A phenylalanine on a strand, with acidic side chains for neighbours, marked our site on pathogenesis-related thaumatin-like protein 3.2 from Cryptomeria japonica. Against it lay a helical minibinder of 67 residues. Every structure and effect here came from computation, and none from experiment.

The target was: INVKAATFDITNQCPYTVWAAASPGGGRQLAKGQTWTIQVPAGTTGGRVWARTGCSFDRSGRGTCQTGDCNGMLSCQGYGQVPATLAEYALNQYMNLDFYDISLVDGFNVPISMTPTSTNPNCKGRITCLSDINSKCPSELKVNGGCKSACARYNTAQYCCTGASANNCGPTNYSKFFKGQCPQAYSYAKDDATSTFTCPSGTNYKVVFCG

The starting binder was: SKAEQAYEILVEAGKRFWKLPVNLDMALHEYGAKTPEEAEEYLRQHEEGMARVTREAEEKLIEVLRQ

In silico complex, binder last:
């Protein structure tokens, strides 16, 4: 039994340029229609792919992004700033499964789909969050280029499912807004039953911004 | 079948713990702890949550096997 690196094809289908980010993987500018392919090591946990918007980088790869910024670096070495729509995954894990999701716990900036490239019937298939959340964002959650989650906006134990709420945390009116827009995405940190999907170990993935 | 039910219980349990922090560094850098003390508390709470998820899954498995 061989455990191999997974291929992630990351494509921008937005009508605007994004700066794709991956942890692991780094980062890259993607004009409309461009694809960036990365190899993700076997056994990776805490994996994330997201889009950054409104970026300006100098020749050395230093600068800023309006959303999703990872310490001002073109090539991300860690996670980005909120808000950002996240494609998340862990590979070759428990029960020889990959676990994957789209998460709005850190808010939303760019629509995402995530598609495992497998015909295995135990693979749950494509998941999406393609609603125009930014145009519908509650005013108190709006920021330039994105929509914060209530956790990101208010940082309370209840909204973040932390502290005293870690084991007693349920949906709120804010999380219900996000869940109504993207039923397959995490709308709050404990939304596991409707938001995490699995495929057999050894699956490859496509992540598409705006498509 | 009982085997299919058991498999499903185990998969659903996995969905509840695959994102839990497994070390202090993750708690500090990915879960927003502001101090080492907060990070240790997050780890303790998450370890407790993992134990609960595991126990609940075991209870469901026992229930299936007794049918």
């Amino acid at each position: 039994i061989n455990v191999k690196a997974a291929t992630f094809d990351i494509t921008n289908q937005c009508p605007y340029t994004v700066w794709a980010a991956a942890s692991p993987g780094g980062g890259r500018q993607l004009a409309k229609g461009q694809t960036w392919t990365i190899q993700v090591p076997a056994g990776t946990t805490g994996g994330r792919v997201w889009a950054r918007t409104g970026c300006s980088f100098d020749r050395s790869g230093r600068g800023t992004c309006q959303t999703g910024d990872c310490n001002g670096m073109l090539s991300c070495q860690g996670y980005g700033q909120v808000p950002a729509t996240l494609a998340e995954y862990a590979l070759n894990q428990y029960m020889n499964l990959d676990f994957y999701d789209i998460s709005l716990v850190d808010g939303f900036n760019v629509p995402i789909s995530m598609t495992p490239t497998s015909t295995n019937p135990n693979c749950k298939g494509r998941i999406t969050c393609l609603s125009d959340i930014n145009s519908k964002c509650p005013s108190e959650l709006k920021v330039n280029g994105g929509c914060k989650s209530a956790c990101a906006r208010y940082n309370t134990a209840q909204y973040c499912c932390t502290g005293a709420s870690a084991n007693n945390c349920g949906p709120t009116n804010y999380s219900k807004f996000f869940k109504g827009q993207c039923p397959q995405a995490y709308s709050y940190a404990k939304d596991d039953a409707t938001s995490t999907f699995t495929c057999p170990s050894g699956t490859n993935y496509k992540v598409v911004f705006c498509g | 079948s009982k085997a299919e039910q058991a498999y499903e219980i185990l998969v659903e349990a996995g969905k509840r713990f695959w994102k839990l922090p497994v070390n202090l560094d993750m708690a500090l850098h990915e879960y927003g702890a502001k101090t080492p003390e907060e990070a240790e508390e997050y780890l303790r709470q998450h370890e407790e949550g993992m134990a609960r998820v595991t126990r609940e899954a075991e209870e469901k498995l026992i229930e299936v096997l007794r049918q």

That phenylalanine was the target's F99, and the binder's first helix rested W18 against it. Next door, binder K19 paired with target E88 and D101.

We began with M26R and E30R in the first helix, and this variant was predicted to be a far stronger binder than the start. M26 had made no lasting contact, while E30 had hydrogen-bonded to target Y79. Now both arginines formed salt bridges with target D106. R26 also leaned on target V105, and R30 met V82 and the backbone of G80. Positive charge probably suited this acidic loop, and both mutations entered the current lead.

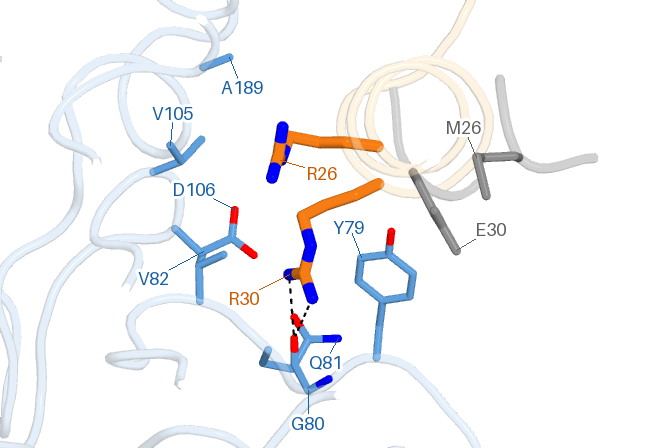
M26R and E30R are shown near target G80, V105 and D106, with old side chains in gray overlaid on the new pose, new ones in orange and target residues in blue. The close-ups each come from a single predicted structure, whose polar contacts are dashed; some don't hold up in repeat predictions, and the text doesn't count them.

Next came G14M and K15A, which weakened predicted affinity. Methionine pressed on target Y94 and F99, which glycine had only grazed, and alanine kept lysine's contacts with F99 and T196. However, binder L10 lost its backbone hydrogen bond to target Y94. The added bulk may have nudged the helix, and neither mutation was kept.

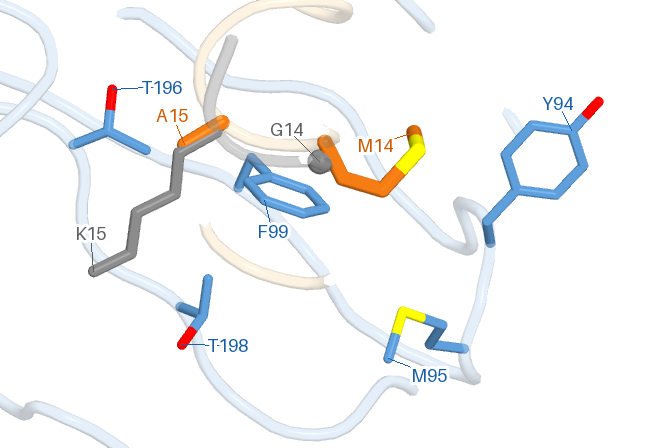
G14M and K15A appear beside target Y94, F99 and T196.

W18Y with K19R registered as affinity-enhancing in the model. Tyrosine retained much of tryptophan's packing, on target Y89, A90, F99 and T196, and made hydrogen bonds to D101 and the backbone of E88. Arginine preserved lysine's salt bridges and added a hydrogen bond to target Y186. Better-matched polar groups seemed the likely reason, and the pair was carried forward.

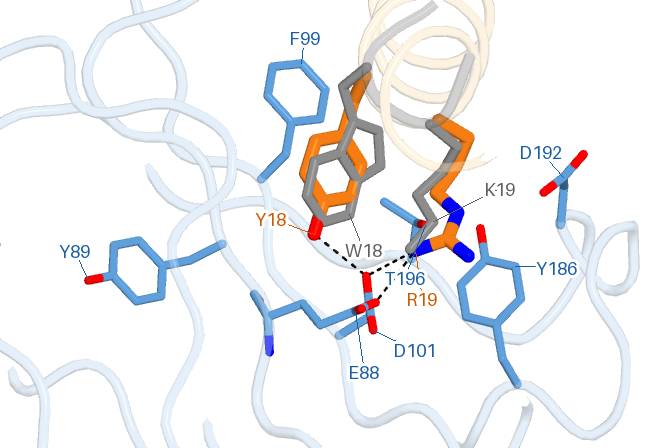
W18Y and K19R sit among target E88, F99, D101 and Y186.

With A6L and H29F, the binder was expected to perform like the current lead. Neither first-helix position held on to the target before or after, so the new hydrophobic groups apparently had little to offer it. The lead stayed.

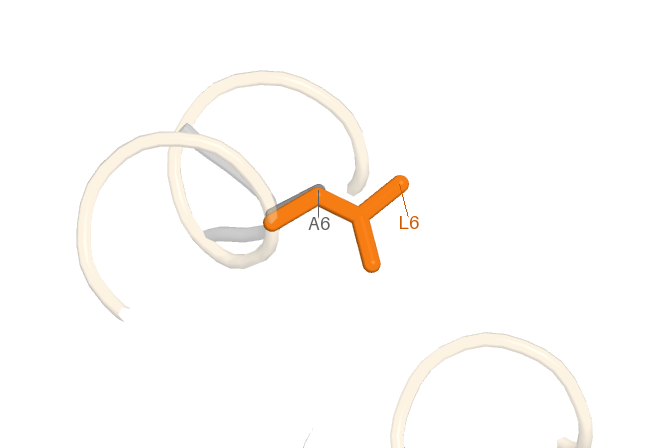
A6L is shown with no target residue near enough to draw.

After D25M, A27Y, Y31W and Y42S, the modelled interface was plausibly a little less stable. Methionine lost aspartate's faint touch on target R48 and Y79, while Y27 settled against target T162. W31 exchanged a hydrogen bond to target D106 for one to N155, and in the second helix S42 gave up tyrosine's hold on target T162 and G163. The losses may have just outweighed the gains, and the set was dropped.

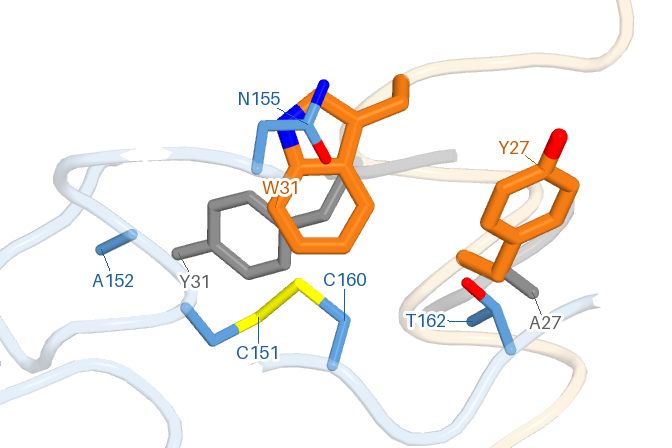
Y31W and A27Y are overlaid on the old binder near target C151, N155, C160 and T162.

The H29F and E47D variant was no different from the current lead in predicted binding. These positions, one on each helix, had no steady partner on the target in either form, and the lead was unchanged.

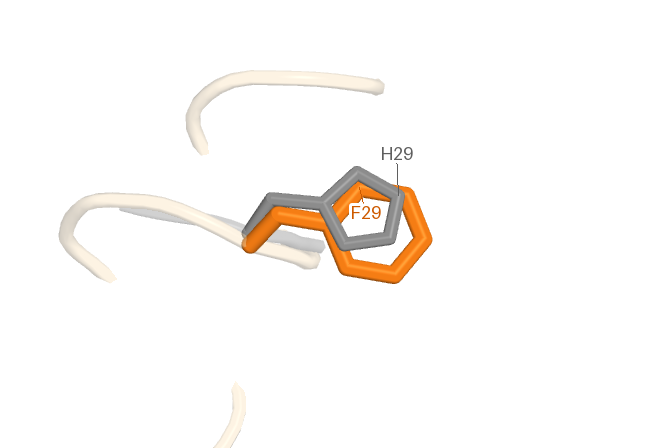
H29F is shown without target residues, none being close enough.

The next step combined R19W, D25I, Y31F and Y42N, and greatly weakened predicted affinity. No reliable pose emerged, so the new contacts were unknown. Previously, binder R19 had paired with target E88 and D101, binder Y31 had hydrogen-bonded to target D106, and binder Y42 had rested on T162 and G163. Removing that charge and hydroxyl could have been costly, but no single mutation could be blamed, and all were discarded.

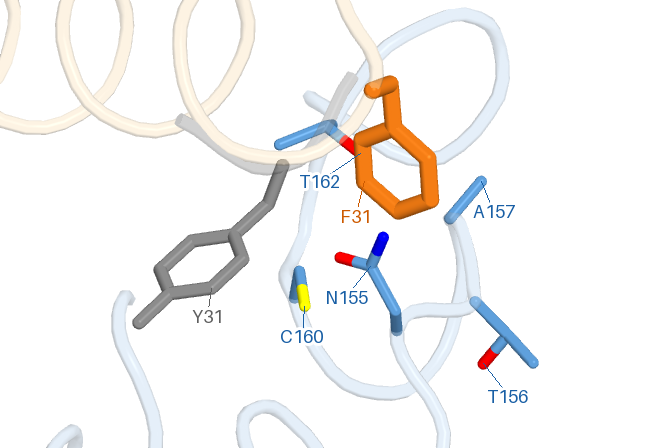
Y31F is overlaid on the old binder near target N155, C160 and T162.

P21D, H29F, P36E and E47D together were computed to be slightly affinity-enhancing. Unlike proline, D21 hydrogen-bonded to target Y94. F29 merely brushed target Y79, and E36 and D47 in the second helix found no partner. Since H29F and E47D had been neutral together, the proline replacements were the likelier cause, perhaps because proline can strain a helix. All four joined the current lead.

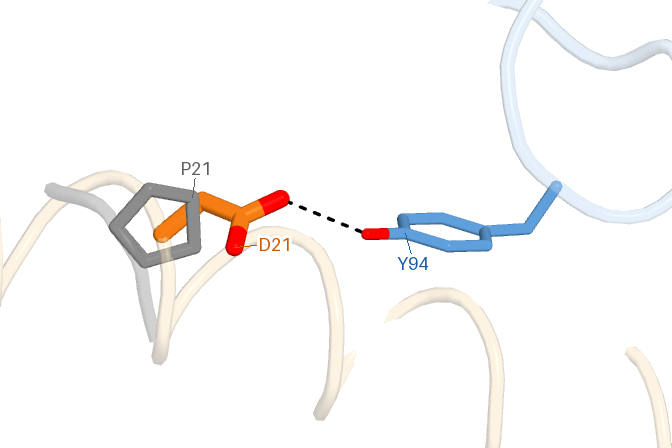
P21D appears beside target Y94.

Given V11I and Y18L, the binder was predicted to underperform the current lead by a wide margin. Isoleucine added target M95 to valine's contact with L97. Leucine, though, lost tyrosine's hydrogen bond to target D101 and its packing on Y89 and T196, lying toward Q93 and Y94 instead. Binder R19 also let go of target E88. A short aliphatic side chain probably could not fill the tyrosine's place, and both mutations were left behind.

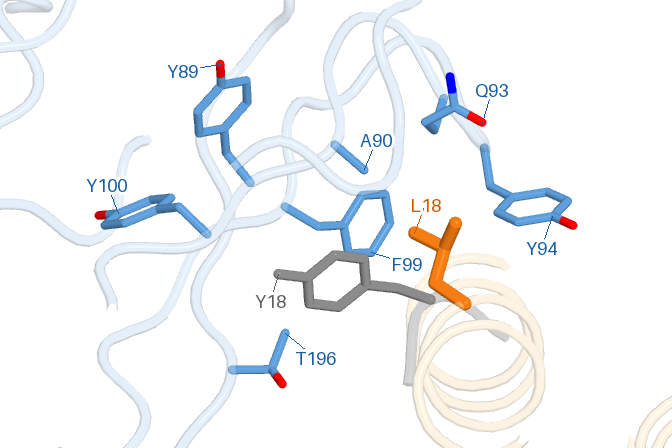
Y18L is drawn with target Y89, A90, Q93, Y94 and F99.

Following Y7R, R26E, R30G and T54S, the computed interface looked less stable. R7 only skimmed target M95, where tyrosine had packed, and binder position 54 remained out of contact. E26 found a salt bridge with target R48 but put negative charge beside D106, while G30 surrendered arginine's bonds to target D106 and G80. This fitted the idea that the loop favored positive partners. The lead stood.

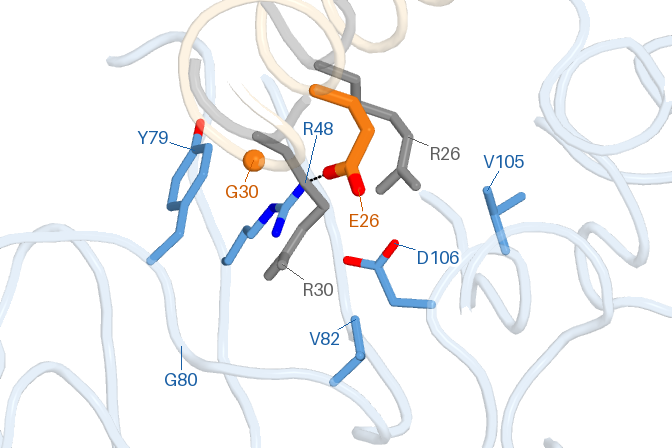
R26E and R30G are shown with target R48, Y79, G80 and D106.

The D21N and V53I variant matched the current lead in predicted binding and was not adopted. Binder position 53 stayed clear of the target, and asparagine lost aspartate's hydrogen bond to target Y94. That bond therefore seemed to be worth little, and was a doubtful explanation for the earlier gain.

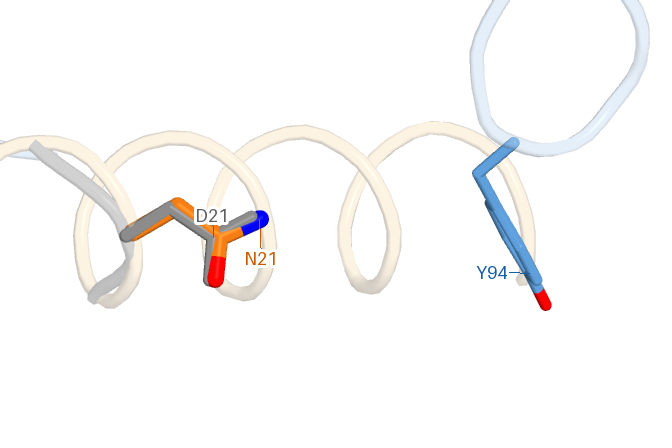
D21N is drawn next to target Y94.

Then came V11L, K15N, R30L and R52T, which sharply lowered predicted affinity. Binder position 11 moved from target L97 to T198, and N15 kept only packing on target T196, losing F99 and a backbone hydrogen bond. L30 still touched target Y79 but could not pair with D106, and T52 lost the hydrogen bond to target N167. These scattered polar losses probably added up, and nothing was retained.

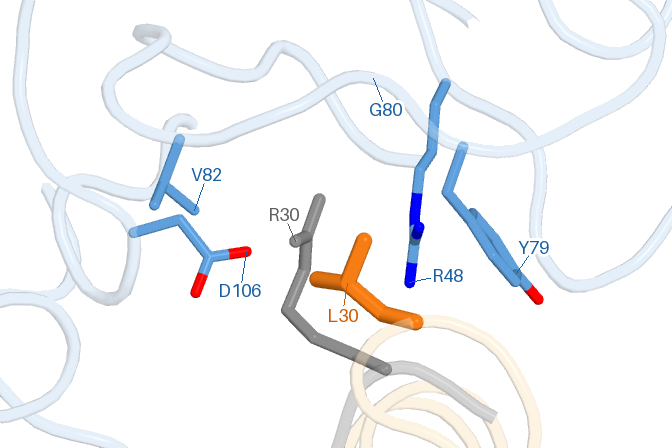
R30L appears with target Y79, G80, V82 and D106.

G14F with Y18H came out as affinity-reducing in the model. Phenylalanine lay against target Y94 and M95, where glycine had offered almost nothing. Of tyrosine's target partners, histidine kept only F99, and the hydrogen bond to D101 was gone. Extra packing at binder position 14 apparently did not compensate, and may itself have crowded the helix. The lead was kept.

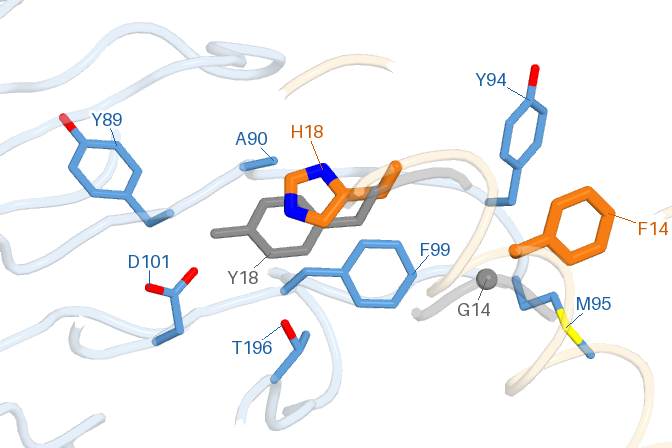
G14F and Y18H sit near target Y94, M95, F99 and D101.

Carrying Y18M and D25W, the binder was expected to fall far short of the current lead. Methionine, much like leucine, shifted toward target Q93 and Y94 and made no bond to D101. Tryptophan still lay on target Y79 but lacked aspartate's hydrogen bond to it and salt bridge with R48. Hydrophobic contact seemed a poor substitute for those polar pairings, and both mutations were dropped.

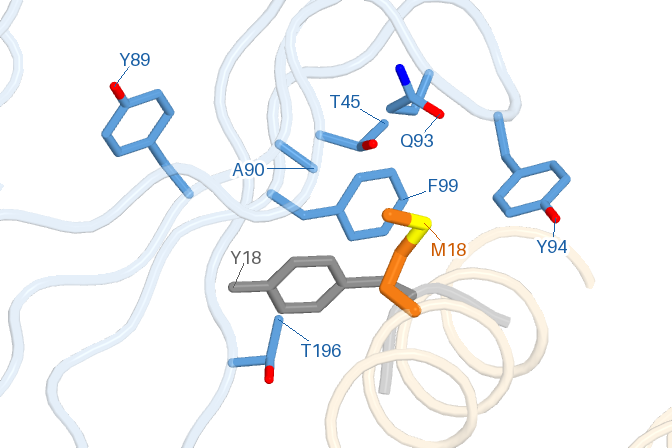
Y18M is shown among target T45, Q93, Y94 and F99.

After F17L and R19K, the predicted interface was plausibly less stable. Leucine hardly reached target Y94, on which phenylalanine had rested. Lysine kept the salt bridges with target E88 and D101 but lost arginine's hydrogen bond to Y186. Either loss could have mattered, and the lead remained in place.

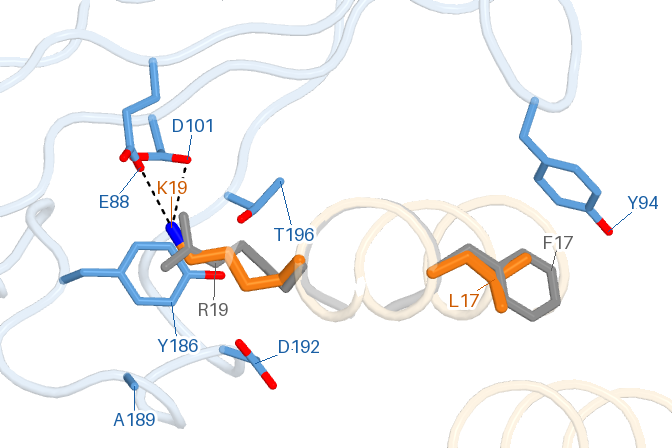
F17L and R19K appear with target E88, Y94, D101 and Y186.

The best design overall thus carried W18Y, K19R, P21D, M26R, H29F, E30R, P36E and E47D. Its interface was modelled with confidence, and it was predicted to bind far better than the start.

Its sequence was: SKAEQAYEILVEAGKRFYRLDVNLDRALFRYGAKTEEEAEEYLRQHDEGMARVTREAEEKLIEVLRQ

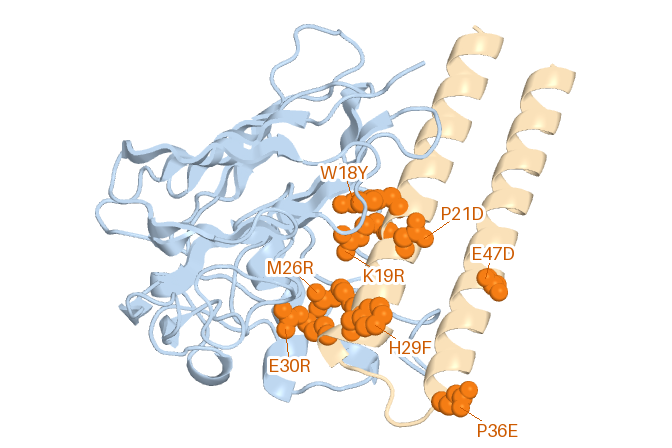
The final complex shows the target in pale blue, the binder in pale orange and the mutated side chains as orange spheres.

So what did this target want? The predictions favored a first helix that answered its acidic residues with arginines: binder R26 and R30 at target D106, and binder R19 at target E88, D101 and Y186. They favored tyrosine at binder position 18, with its ring on target F99 and its hydroxyl toward D101. In support, binder D25 met target R48 and Y79, binder K15 lay along target F99 and T196, and the binder's Y7, L10, V11 and F17 covered the target's Y94, M95 and L97. The second helix added hydrogen bonds from Q45 and R52.

Because mutations always came in groups, each preference remained an inference. Still, the predictions went against designs with leucine, methionine or histidine at binder position 18, with bulk in place of G14, or without positive charge at 19, 26 or 30, and they gave no reward for hydrophobic groups that never reached the target.